The target is a two-component system response regulator from Stenotrophomonas. Its binding site spans two helices and nearby loops, where hydrophobic side chains lie among charged ones.

Target sequence: MSTPIRVLLVEDQEDLRELLADVIQGAGAEVRTAETANAAMALLREGYRCDVLFSDIHMPGTLSGADLASYVQRTLPEATVILASGHPRFQLAPLPAGTLFLQKPFRLNQFMELIQPRA

The starting binder is a nanobody: QVQLVESGGGLVQPGGSLRLSCAASGSTLNNYLVGWYRQAPGEQRESVASMFRDVPLYYADSVKGRFTISRDNAKNTVALQMNSLKPEDTAVYYCHAERYSGSEYPDYWGQGTQVTVSS

Here is the predicted structure of the unmutated complex.
């Protein structure tokens, strides 16, 4: 039997966060949300384990999505890490190696293709 | 199945205004993520604005403050009010709608409407 994948969704815009969480749950995955990278980091350091991290790069607070990506890649090497931005990738500082990038806005099928569980 | 038909494109002088409208048929857009994209000759299609429920989720930096996305659920339409038009806004504008439903993420595109801003 497979267990549902666990997604940590980090998004500061409330309506987008709610939409994406509903999409993830509708696909049969479990989702935990955070509004900032700082809040998400606290969850991870307290022992929350995810199969997928999806995070904005830039959010209010002292940490970025890139900080989350680096932490997850070190502590959860089997996890998929997806970083999102409203800016095209060429305008951003280099992303941590092995991360996937999704430019906002994205289509919902595009989003779920990166998250969709693989048995 | 949803069909989308755009209208309201045309030729306008710089500084002018146009209002694009997208009429949906076949289903209501209640739970659709809706938006407008544009494509200039030789360019890739780019997102201009998107909205979920009654909340705009995205505007391209190049159109912020000039364009406003809205929807009318009773008429089953999505609109894009374009003010202070510039020659660089010249493109074919496409209406887009997508939803999520379990593991399905159908999306639909209109045929497009030409907007030309002559210098």
């Amino acid at each position: 039997m497979s267990t549902p994948i666990r997604v940590l969704l980090v998004e500061d815009q409330e309506d987008l966060r709610e939409l994406l969480a509903d999409v993830i749950q509708g696909a049969g995955a479990e989702v935990r949300t955070a509004e900032t990278a700082n809040a998400a980091m606290a969850l991870l350091r307290e022992g929350y384990r995810c199969d997928v991290l999806f995070s904005d790069i830039h959010m209010p607070g002292t940490l970025s999505g890139a900080d989350l990506a680096s932490y997850v890649q070190r502590t959860l090497p089997e996890a998929t890490v997806i970083l999102a931005s409203g800016h095209p990738r060429f305008q951003l500082a280099p992303l941590p190696a092995g991360t996937l990038f999704l430019q906002k806005p994205f289509r919902l099928n595009q989003f779920m293709e990166l998250i969709q569980p693989r048995a | 199945q949803v069909q989308l038909v755009e209208s309201g494109g045309g030729l306008v002088q710089p500084g002018g205004s146009l209002r694009l409208s997208c009429a949906a048929s076949g289903s209501t857009l209640n739970n659709y993520l809706v938006g407008w994209y544009r494509q200039a000759p030789g360019e890739q299609r780019e997102s201009v604005a998107s909205m979920f429920r009654d909340v705009p989720l995205y505007y391209a930096d190049s159109v912020k403050g000039r364009f406003t996305i809205s929807r009318d659920n009773a008429k089953n339409t999505v609109a894009l009010q374009m003010n202070s038009l510039k020659p660089e806004d010249t493109a074919v504008y496409y209406c887009h709608a997508e939803r999520y439903s379990g593991s399905e993420y159908p999306d639909y595109w209109g045929q497009g409407t030409q907007v030309t801003v002559s210098s």

In the starting model, the binder's CDR2 loop lies against target Asp15, Leu16, Leu19 and Pro105. CDR1 touches target Leu108, while CDR3 reaches target Val23, Arg107, Leu108, Asn109 and Met112. All structures and binding effects here are computed, not measured. Each variant is made from the working design, the best binder so far, and compared with it.

Problem: Binder Phe52 in CDR2 rests on target Leu19, while Ser103 in CDR3 has no steady contact. After Phe52Tyr and Ser103Arg, is the binder predicted to bind more or less avidly?

Solution: More avidly, the prediction suggests, and both changes enter the working design. Tyr52 still rests on target Leu19 and Arg103 finds no steady partner, so the contacts do not explain the gain.

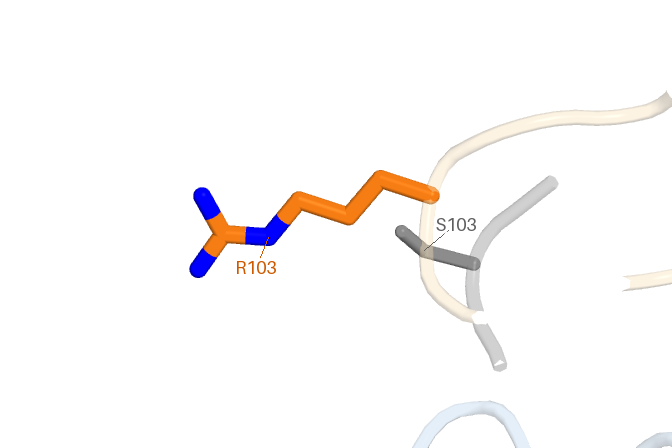
Ser103Arg, with no target residue near enough to draw; close-ups show the old side chain in gray, the new in orange and any target residues in blue. The close-ups each come from a single predicted structure, whose polar contacts are dashed; the text counts only contacts that most of the models share.

Problem: In CDR3, binder Tyr100 touches target Val23 and Gly26, and binder Tyr105 touches target Asn109 and Met112. Would a variant with Tyr100Arg and Tyr105Pro be expected to bind less well than the working design?

Solution: Yes, far less well by prediction, and it is dropped. It cannot be placed reliably on the target. Removing both aromatic rings probably costs hydrophobic packing, and proline may also distort the loop.

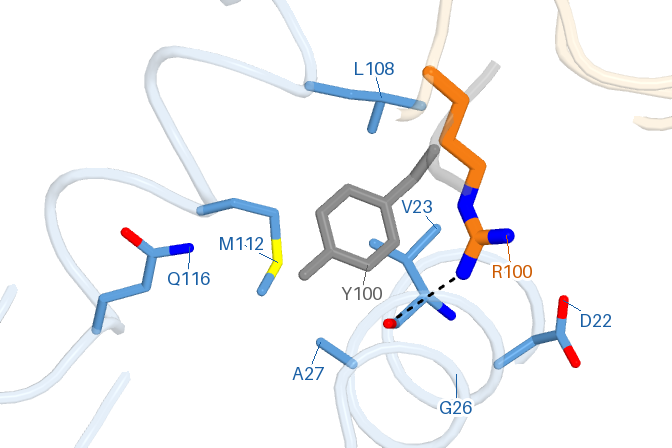
Tyr100Arg near target Val23, Gly26, Leu108 and Met112.

Problem: Binder Leu57 in CDR2 lies against target Asp15. What does Leu57Val do to the modelled strength of the complex?

Solution: It weakens the modelled complex, so leucine stays. Valine still touches target Asp15 and adds a backbone hydrogen bond to target Gln13. Its shorter, beta-branched side chain may fill the space less well, outweighing the new bond.

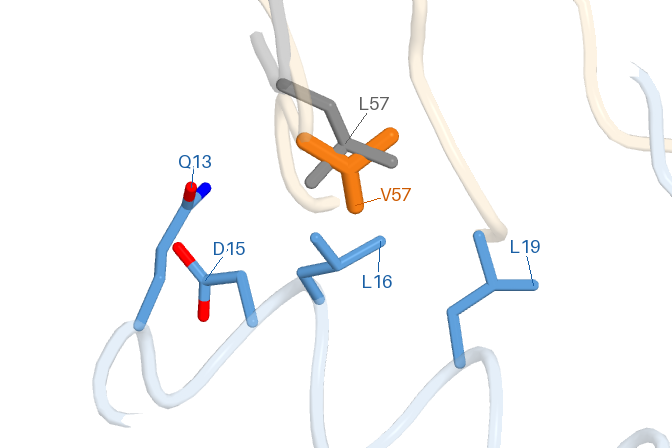
Leu57Val with target Gln13, Asp15, Leu16 and Leu19.

Problem: Suppose the budget covers only variants predicted to improve binding. Does Leu57Tyr, which replaces the same leucine beside target Asp15, qualify?

Solution: It doesn't; predicted binding goes down, and leucine stays. Tyrosine leaves target Asp15 for Leu16 and Pro105. Binder Ser47 also gains contact with target Pro105, and binder Arg53 forms a salt bridge with target Glu18. These additions do not explain the loss, though the larger ring may seat the loop less comfortably.

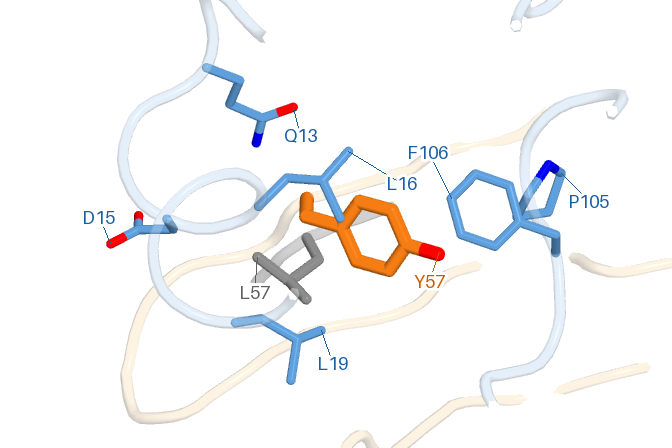
Leu57Tyr among target Asp15, Leu16, Leu19 and Pro105.

Problem: Binder Val55 and Leu57 in CDR2 both lean on target Asp15. After Val55Ile and Leu57Phe, is predicted binding more or less avid?

Solution: Far less avid in the model, and neither change is kept. No dependable bound arrangement emerges. Both side chains grow, so crowding against the target helix is a plausible cause.

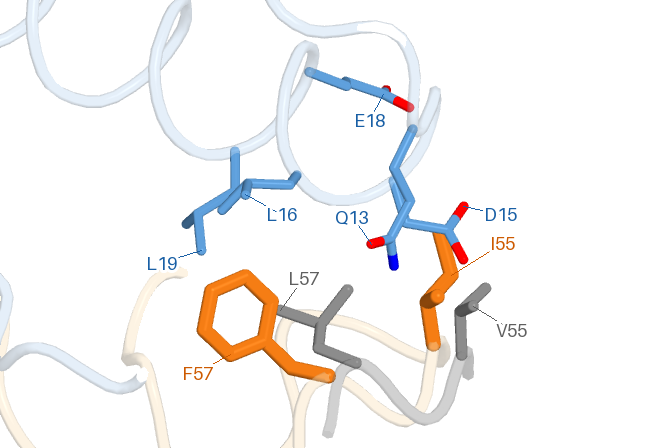
Val55Ile and Leu57Phe beside target Asp15, Leu16, Glu18 and Leu19.

Problem: Binder Leu33 in CDR1 contacts target Leu19 and Leu108, and binder Tyr100 contacts target Val23 and Gly26. Would Leu33Gly with Tyr100Glu be expected to bind less well than the working design?

Solution: Yes, computed binding is much poorer, and the pair is discarded. The binder's placement becomes uncertain. Glycine removes a side chain linking both target helices, while glutamate brings negative charge to a largely nonpolar patch near target Asp22. Either could be responsible.

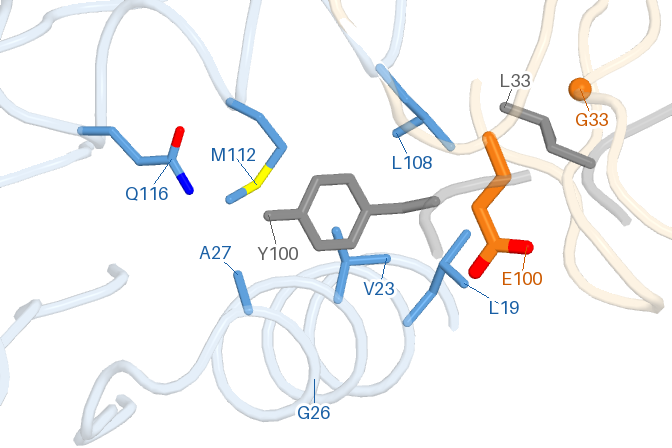
Leu33Gly and Tyr100Glu with target Leu19, Val23, Gly26 and Leu108.

Problem: Binder Thr28 in CDR1 makes no lasting contact with the target. What does Thr28Ser do to the predicted strength of the complex?

Solution: It strengthens the predicted complex and joins the working design. Ser28 makes no lasting contact either, but binder Leu57 now reaches target Leu16, and binder Arg103 reaches target Ala27. Losing a methyl group may let the loops settle differently, an indirect effect.

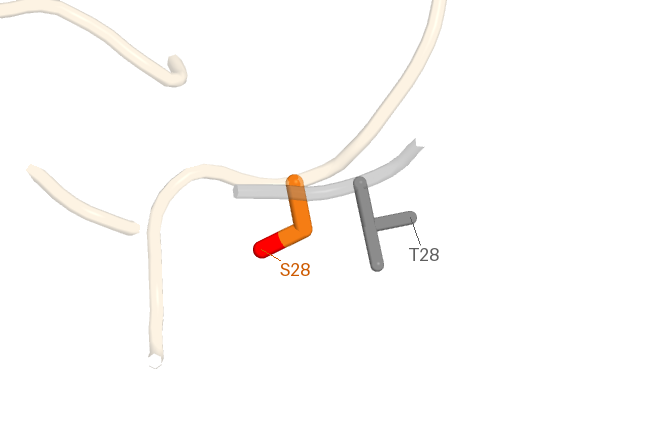
Thr28Ser, with no target residue close enough to show.

Problem: Binder Val55 touches target Asp15, and binder Tyr100 now lies on target Asp22 and Val23. If only predicted improvements are funded, does Val55Ser with Tyr100Phe qualify?

Solution: It qualifies; predicted binding goes up, and both changes are carried forward. Ser55 stays against target Asp15 and hydrogen-bonds to it. Phe100 keeps the old contacts and adds target Leu19 and Leu108. A hydroxyl suits a carboxylate and a plain ring suits leucines, so either change may contribute.

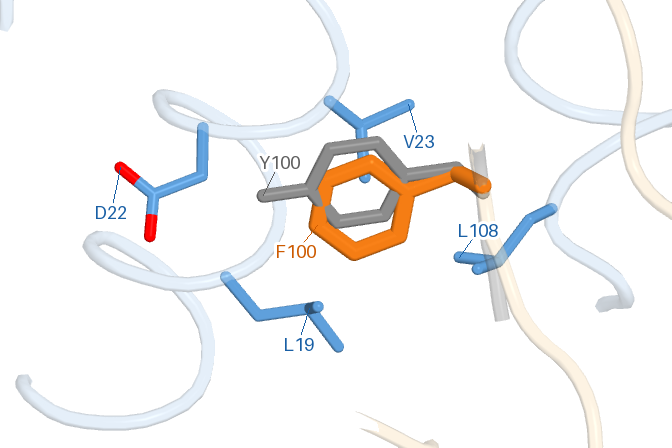
Tyr100Phe among target Leu19, Asp22, Val23 and Leu108.

Problem: In CDR2, binder Pro56 grazes target Gln13. Binder Leu57 makes a backbone hydrogen bond to that residue and touches target Asp15 and Leu16. After Pro56Arg and Leu57Phe, does the modelled binder hold on more or less avidly?

Solution: Much less avidly, the model suggests, so the working design stands. There is no trustworthy pose to inspect. The ring may again be too bulky, and losing proline may loosen the loop.

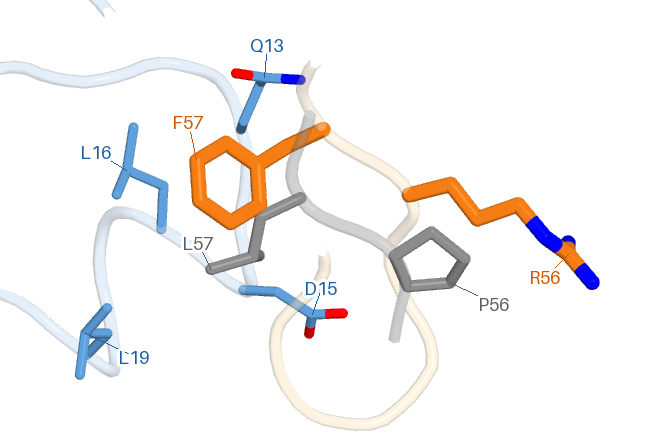
Pro56Arg and Leu57Phe near target Gln13, Asp15 and Leu16.

Problem: Binder Tyr52 rests on target Leu19, and binder Pro56 only brushes target Gln13. Would Tyr52Phe with Pro56Leu be predicted to bind less well than the working design?

Solution: Yes, far less well in the prediction, and neither is adopted. Phe52 keeps its contact and Leu56 makes a backbone hydrogen bond to target Gln13, but binder Leu33 loses target Leu19. The missing hydroxyl or a more flexible loop may shift the packing; the pair does not reveal which.

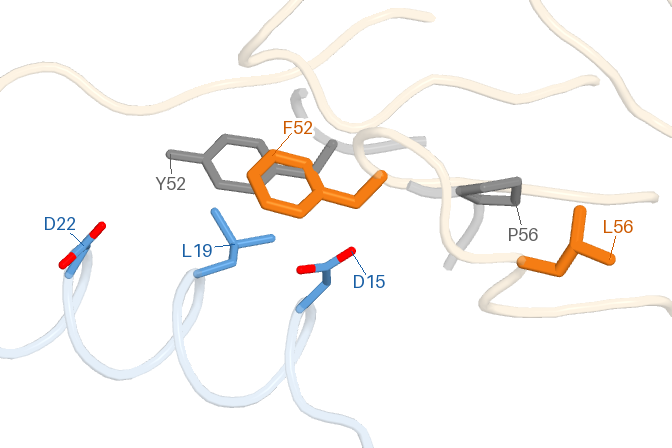
Tyr52Phe and Pro56Leu with target Asp15, Leu19 and Asp22.

Problem: Binder Leu57 contacts target Gln13, Asp15 and Leu16. Binder Glu98 in CDR3 forms a salt bridge with target Arg107 and lies against target Leu108, hydrogen-bonding to its backbone. What do Leu57Asn and Glu98Asp do to the computed strength of the complex?

Solution: They weaken the computed complex greatly and are set aside. The binder has no reliable placement. Aspartate keeps the charge but may be too short to reach both partners, and asparagine is probably a poor match for target Leu16.

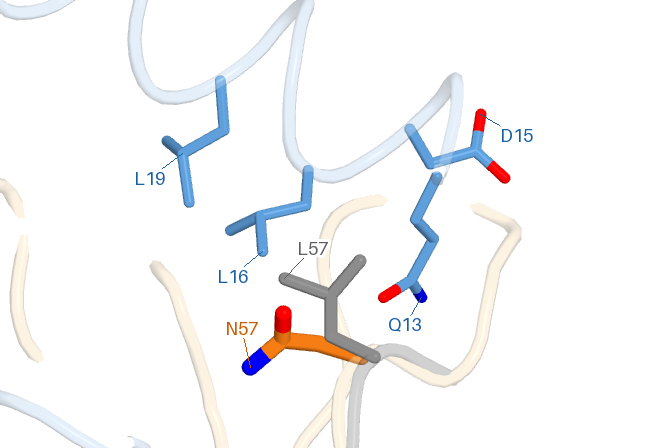
Leu57Asn laid onto the earlier design's pose, beside target Gln13, Asp15 and Leu16.

Problem: Neither binder Asp54 in CDR2 nor binder Pro106 in CDR3 touches the target consistently. With money only for predicted gains, does Asp54Arg with Pro106Ser qualify?

Solution: It does; predicted binding rises, and this becomes the working design. Arg54 just brushes target Asp15, and Ser106 has no steady partner. Binder Ser55 gains a backbone hydrogen bond to target Asp15, while binder Leu57 loses its own to target Gln13. Binder Phe100 trades target Leu19 and Asp22 for Asn109 and Met112. Reversing a negative charge near the acidic helix may help, as may freeing CDR3 from proline.

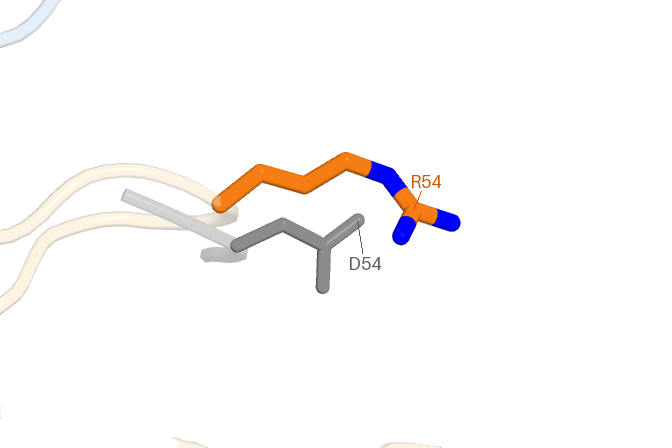
Asp54Arg, with no target residue within drawing range.

Problem: Binder Glu98 still pairs with target Arg107 and hydrogen-bonds to the backbone of target Leu108, lying against both. What does Glu98Ile do to the predicted strength of the complex?

Solution: It is predicted to weaken it severely, so glutamate stays. No convincing pose remains. This lone change shows that the position matters, probably because isoleucine's side chain can form neither the salt bridge nor the hydrogen bond.

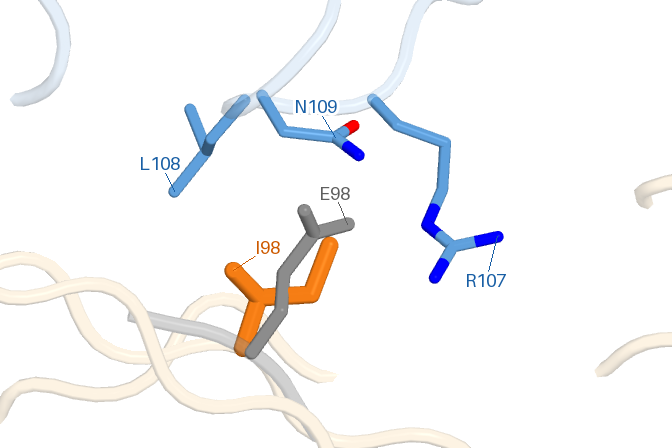
Glu98Ile laid onto the earlier design's pose, with target Arg107, Leu108 and Asn109.

Problem: Binder Tyr52 lies on target Asp15 and Leu19, and binder Phe100 on target Val23, Leu108, Asn109 and Met112. Would Tyr52Asp with Phe100Leu be expected to bind less well than the working design?

Solution: Yes, it is expected to bind far less well, and both rings stay. Asp52 scarcely reaches target Asp15, and Leu100 loses target Asn109. Binder Arg53 loses its salt bridge to target Glu18, and binder Ser55 and Pro56 lose their backbone hydrogen bonds. Charge repulsion may push CDR2 away from the acidic helix, while leucine covers less surface than phenylalanine.

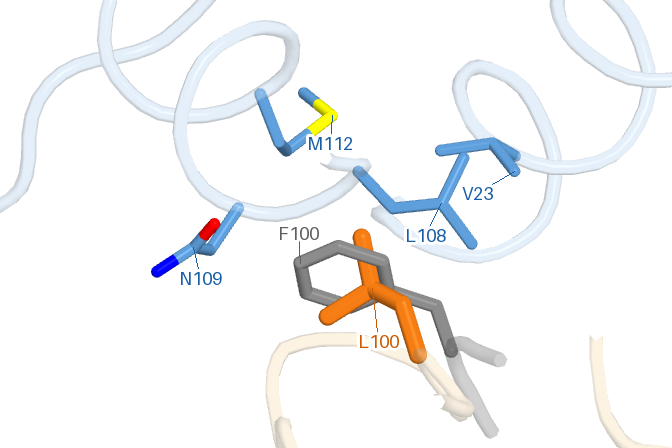
Phe100Leu with target Val23, Leu108, Asn109 and Met112.

Problem: Binder Arg54 skims target Asp15, and binder Gly102 in CDR3 skims target Gly26 and Ala27. After Arg54His and Gly102Ile, is computed binding more or less avid?

Solution: Far less avid by computation, and the variant is dropped. His54 has no steady contact, while Ile102 presses on target Ala27. Hydrogen bonds vanish between binder Arg103 and that alanine's backbone and between binder His96 and target Arg107, and binder Phe100 leaves target Asn109. Bulk in place of glycine may displace CDR3, and losing arginine's charge could add to the cost.

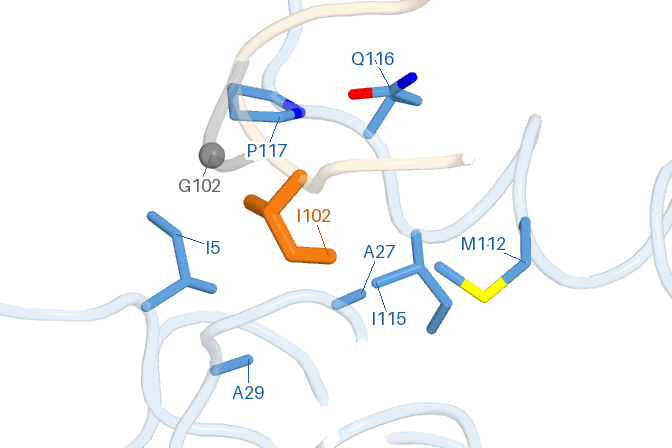
Gly102Ile, with the old binder laid onto the new pose, near target Ala27, Met112 and Gln116.

Problem: Binder Tyr58 in CDR2 sits on target Pro105, and binder Glu98 holds target Arg107 and Leu108. Does Tyr58His with Glu98Val earn a place in a budget reserved for predicted improvements?

Solution: It doesn't; predicted binding falls steeply, and neither change is kept. The model offers no secure pose. Valine, like isoleucine, lacks glutamate's carboxylate, which could be explanation enough; histidine's share is unknown.

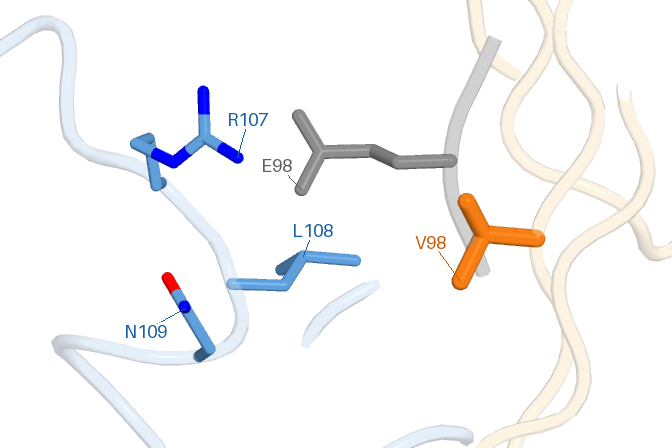
Glu98Val beside target Arg107, Leu108 and Asn109.

Problem: Binder Gly102 lightly touches target Gly26 and Ala27. Binder Tyr105 hydrogen-bonds to target Arg107 and covers target Leu108 and Asn109. After Gly102Lys and Tyr105Asp, is the binder predicted to bind more or less avidly?

Solution: Much less avidly, the prediction indicates, so the working design is unchanged. Lys102 meets target Ala27, binder Arg103 loses its hold there, and Asp105 has no steady partner. Both the missing ring and a crowded loop tip are plausible causes.

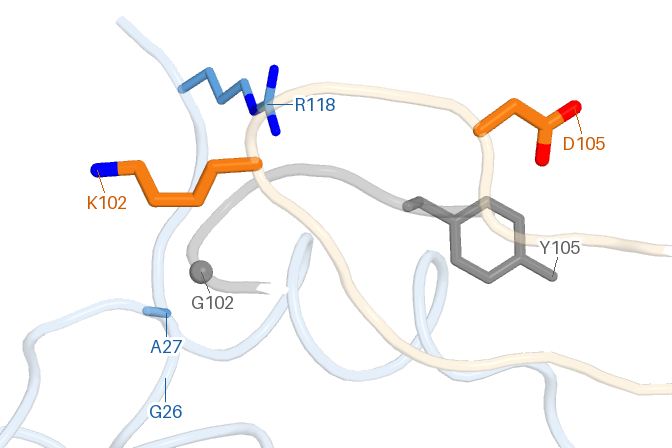
Gly102Lys and Tyr105Asp, with the old binder laid onto the new pose, and target Gly26, Ala27 and Arg118.

Problem: Binder Asp107 in CDR3 forms a salt bridge with target Arg107. Would the Asp107Ser variant be expected to bind less well than the working design?

Solution: No, about as well by prediction, and aspartate is retained. Serine hydrogen-bonds to the same arginine. A neutral polar partner may suffice because binder Glu98 already supplies a countercharge.

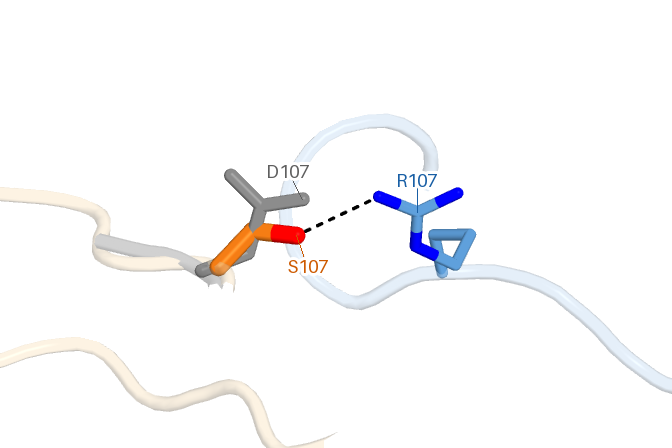
Asp107Ser next to target Arg107.

Problem: Binder Tyr52 contacts target Asp15 and Leu19, and binder Tyr58 contacts target Pro105. What do Tyr52Arg and Tyr58Leu do to the modelled strength of the complex?

Solution: They weaken the modelled complex greatly and are not kept. Arg52 touches target Leu19 and forms a salt bridge with target Asp22, while Leu58 meets target Leu16, Lys104 and Pro105. Binder Tyr37, Ser47 and Leu57 also gain contacts. However, binder Ser55 loses its packing and backbone bond with target Asp15, and binder Pro56 its backbone bond with target Gln13. The new contacts probably fail to repay this disturbance of CDR2.

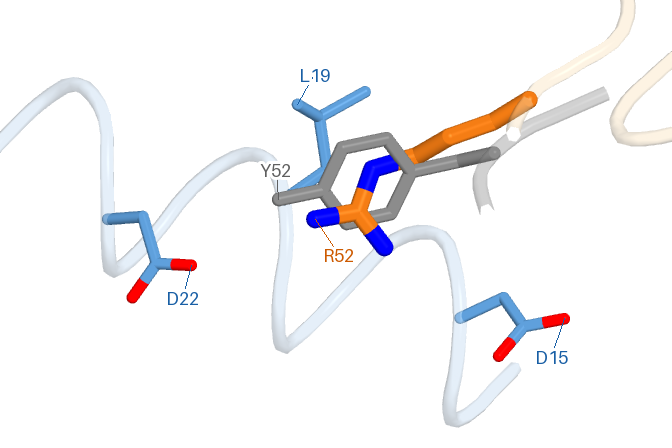
Tyr52Arg with target Asp15, Leu19 and Asp22.

The best design overall carries Thr28Ser, Phe52Tyr, Asp54Arg, Val55Ser, Tyr100Phe, Ser103Arg and Pro106Ser. It is predicted to bind far better than the starting nanobody, with a confidently modelled interface.

Final sequence: QVQLVESGGGLVQPGGSLRLSCAASGSSLNNYLVGWYRQAPGEQRESVASMYRRSPLYYADSVKGRFTISRDNAKNTVALQMNSLKPEDTAVYYCHAERFSGREYSDYWGQGTQVTVSS

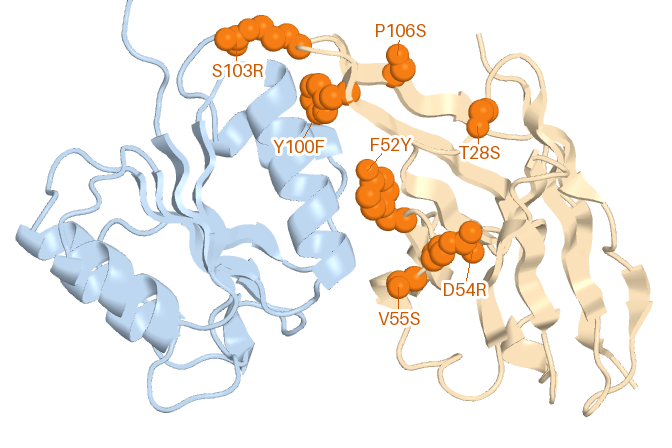
The whole final complex, with the target pale blue, the binder pale orange and side chains that differ from the start as orange spheres.

The predictions favor a binder that covers the target's hydrophobic patch of Leu19, Val23, Leu108 and Met112 with leucine and aromatic rings, here binder Leu33, Tyr52, Phe100 and Tyr105. These positions were only changed in pairs, so their individual roles are inferred. Firmer evidence supports binder Glu98, whose long acidic side chain reaches both target Arg107 and the backbone of target Leu108. Nearby, binder position 107 accepts either aspartate or serine.

Along the target's acidic helix, the predictions favor leucine at binder position 57 over both valine and tyrosine. The best design also offers that helix a small hydrogen-bonding Ser55 and positive charge from Arg53 and Arg54, while keeping binder Pro56 by target Gln13 and binder Tyr58 on target Pro105. Small changes outside the interface, such as Thr28Ser, can help too. The predictions disfavor a nonpolar residue at binder position 98 and, judging from paired changes, charged replacements for the aromatic rings or bulk at binder Gly102. An added contact is a poor guide when it disturbs those already in place.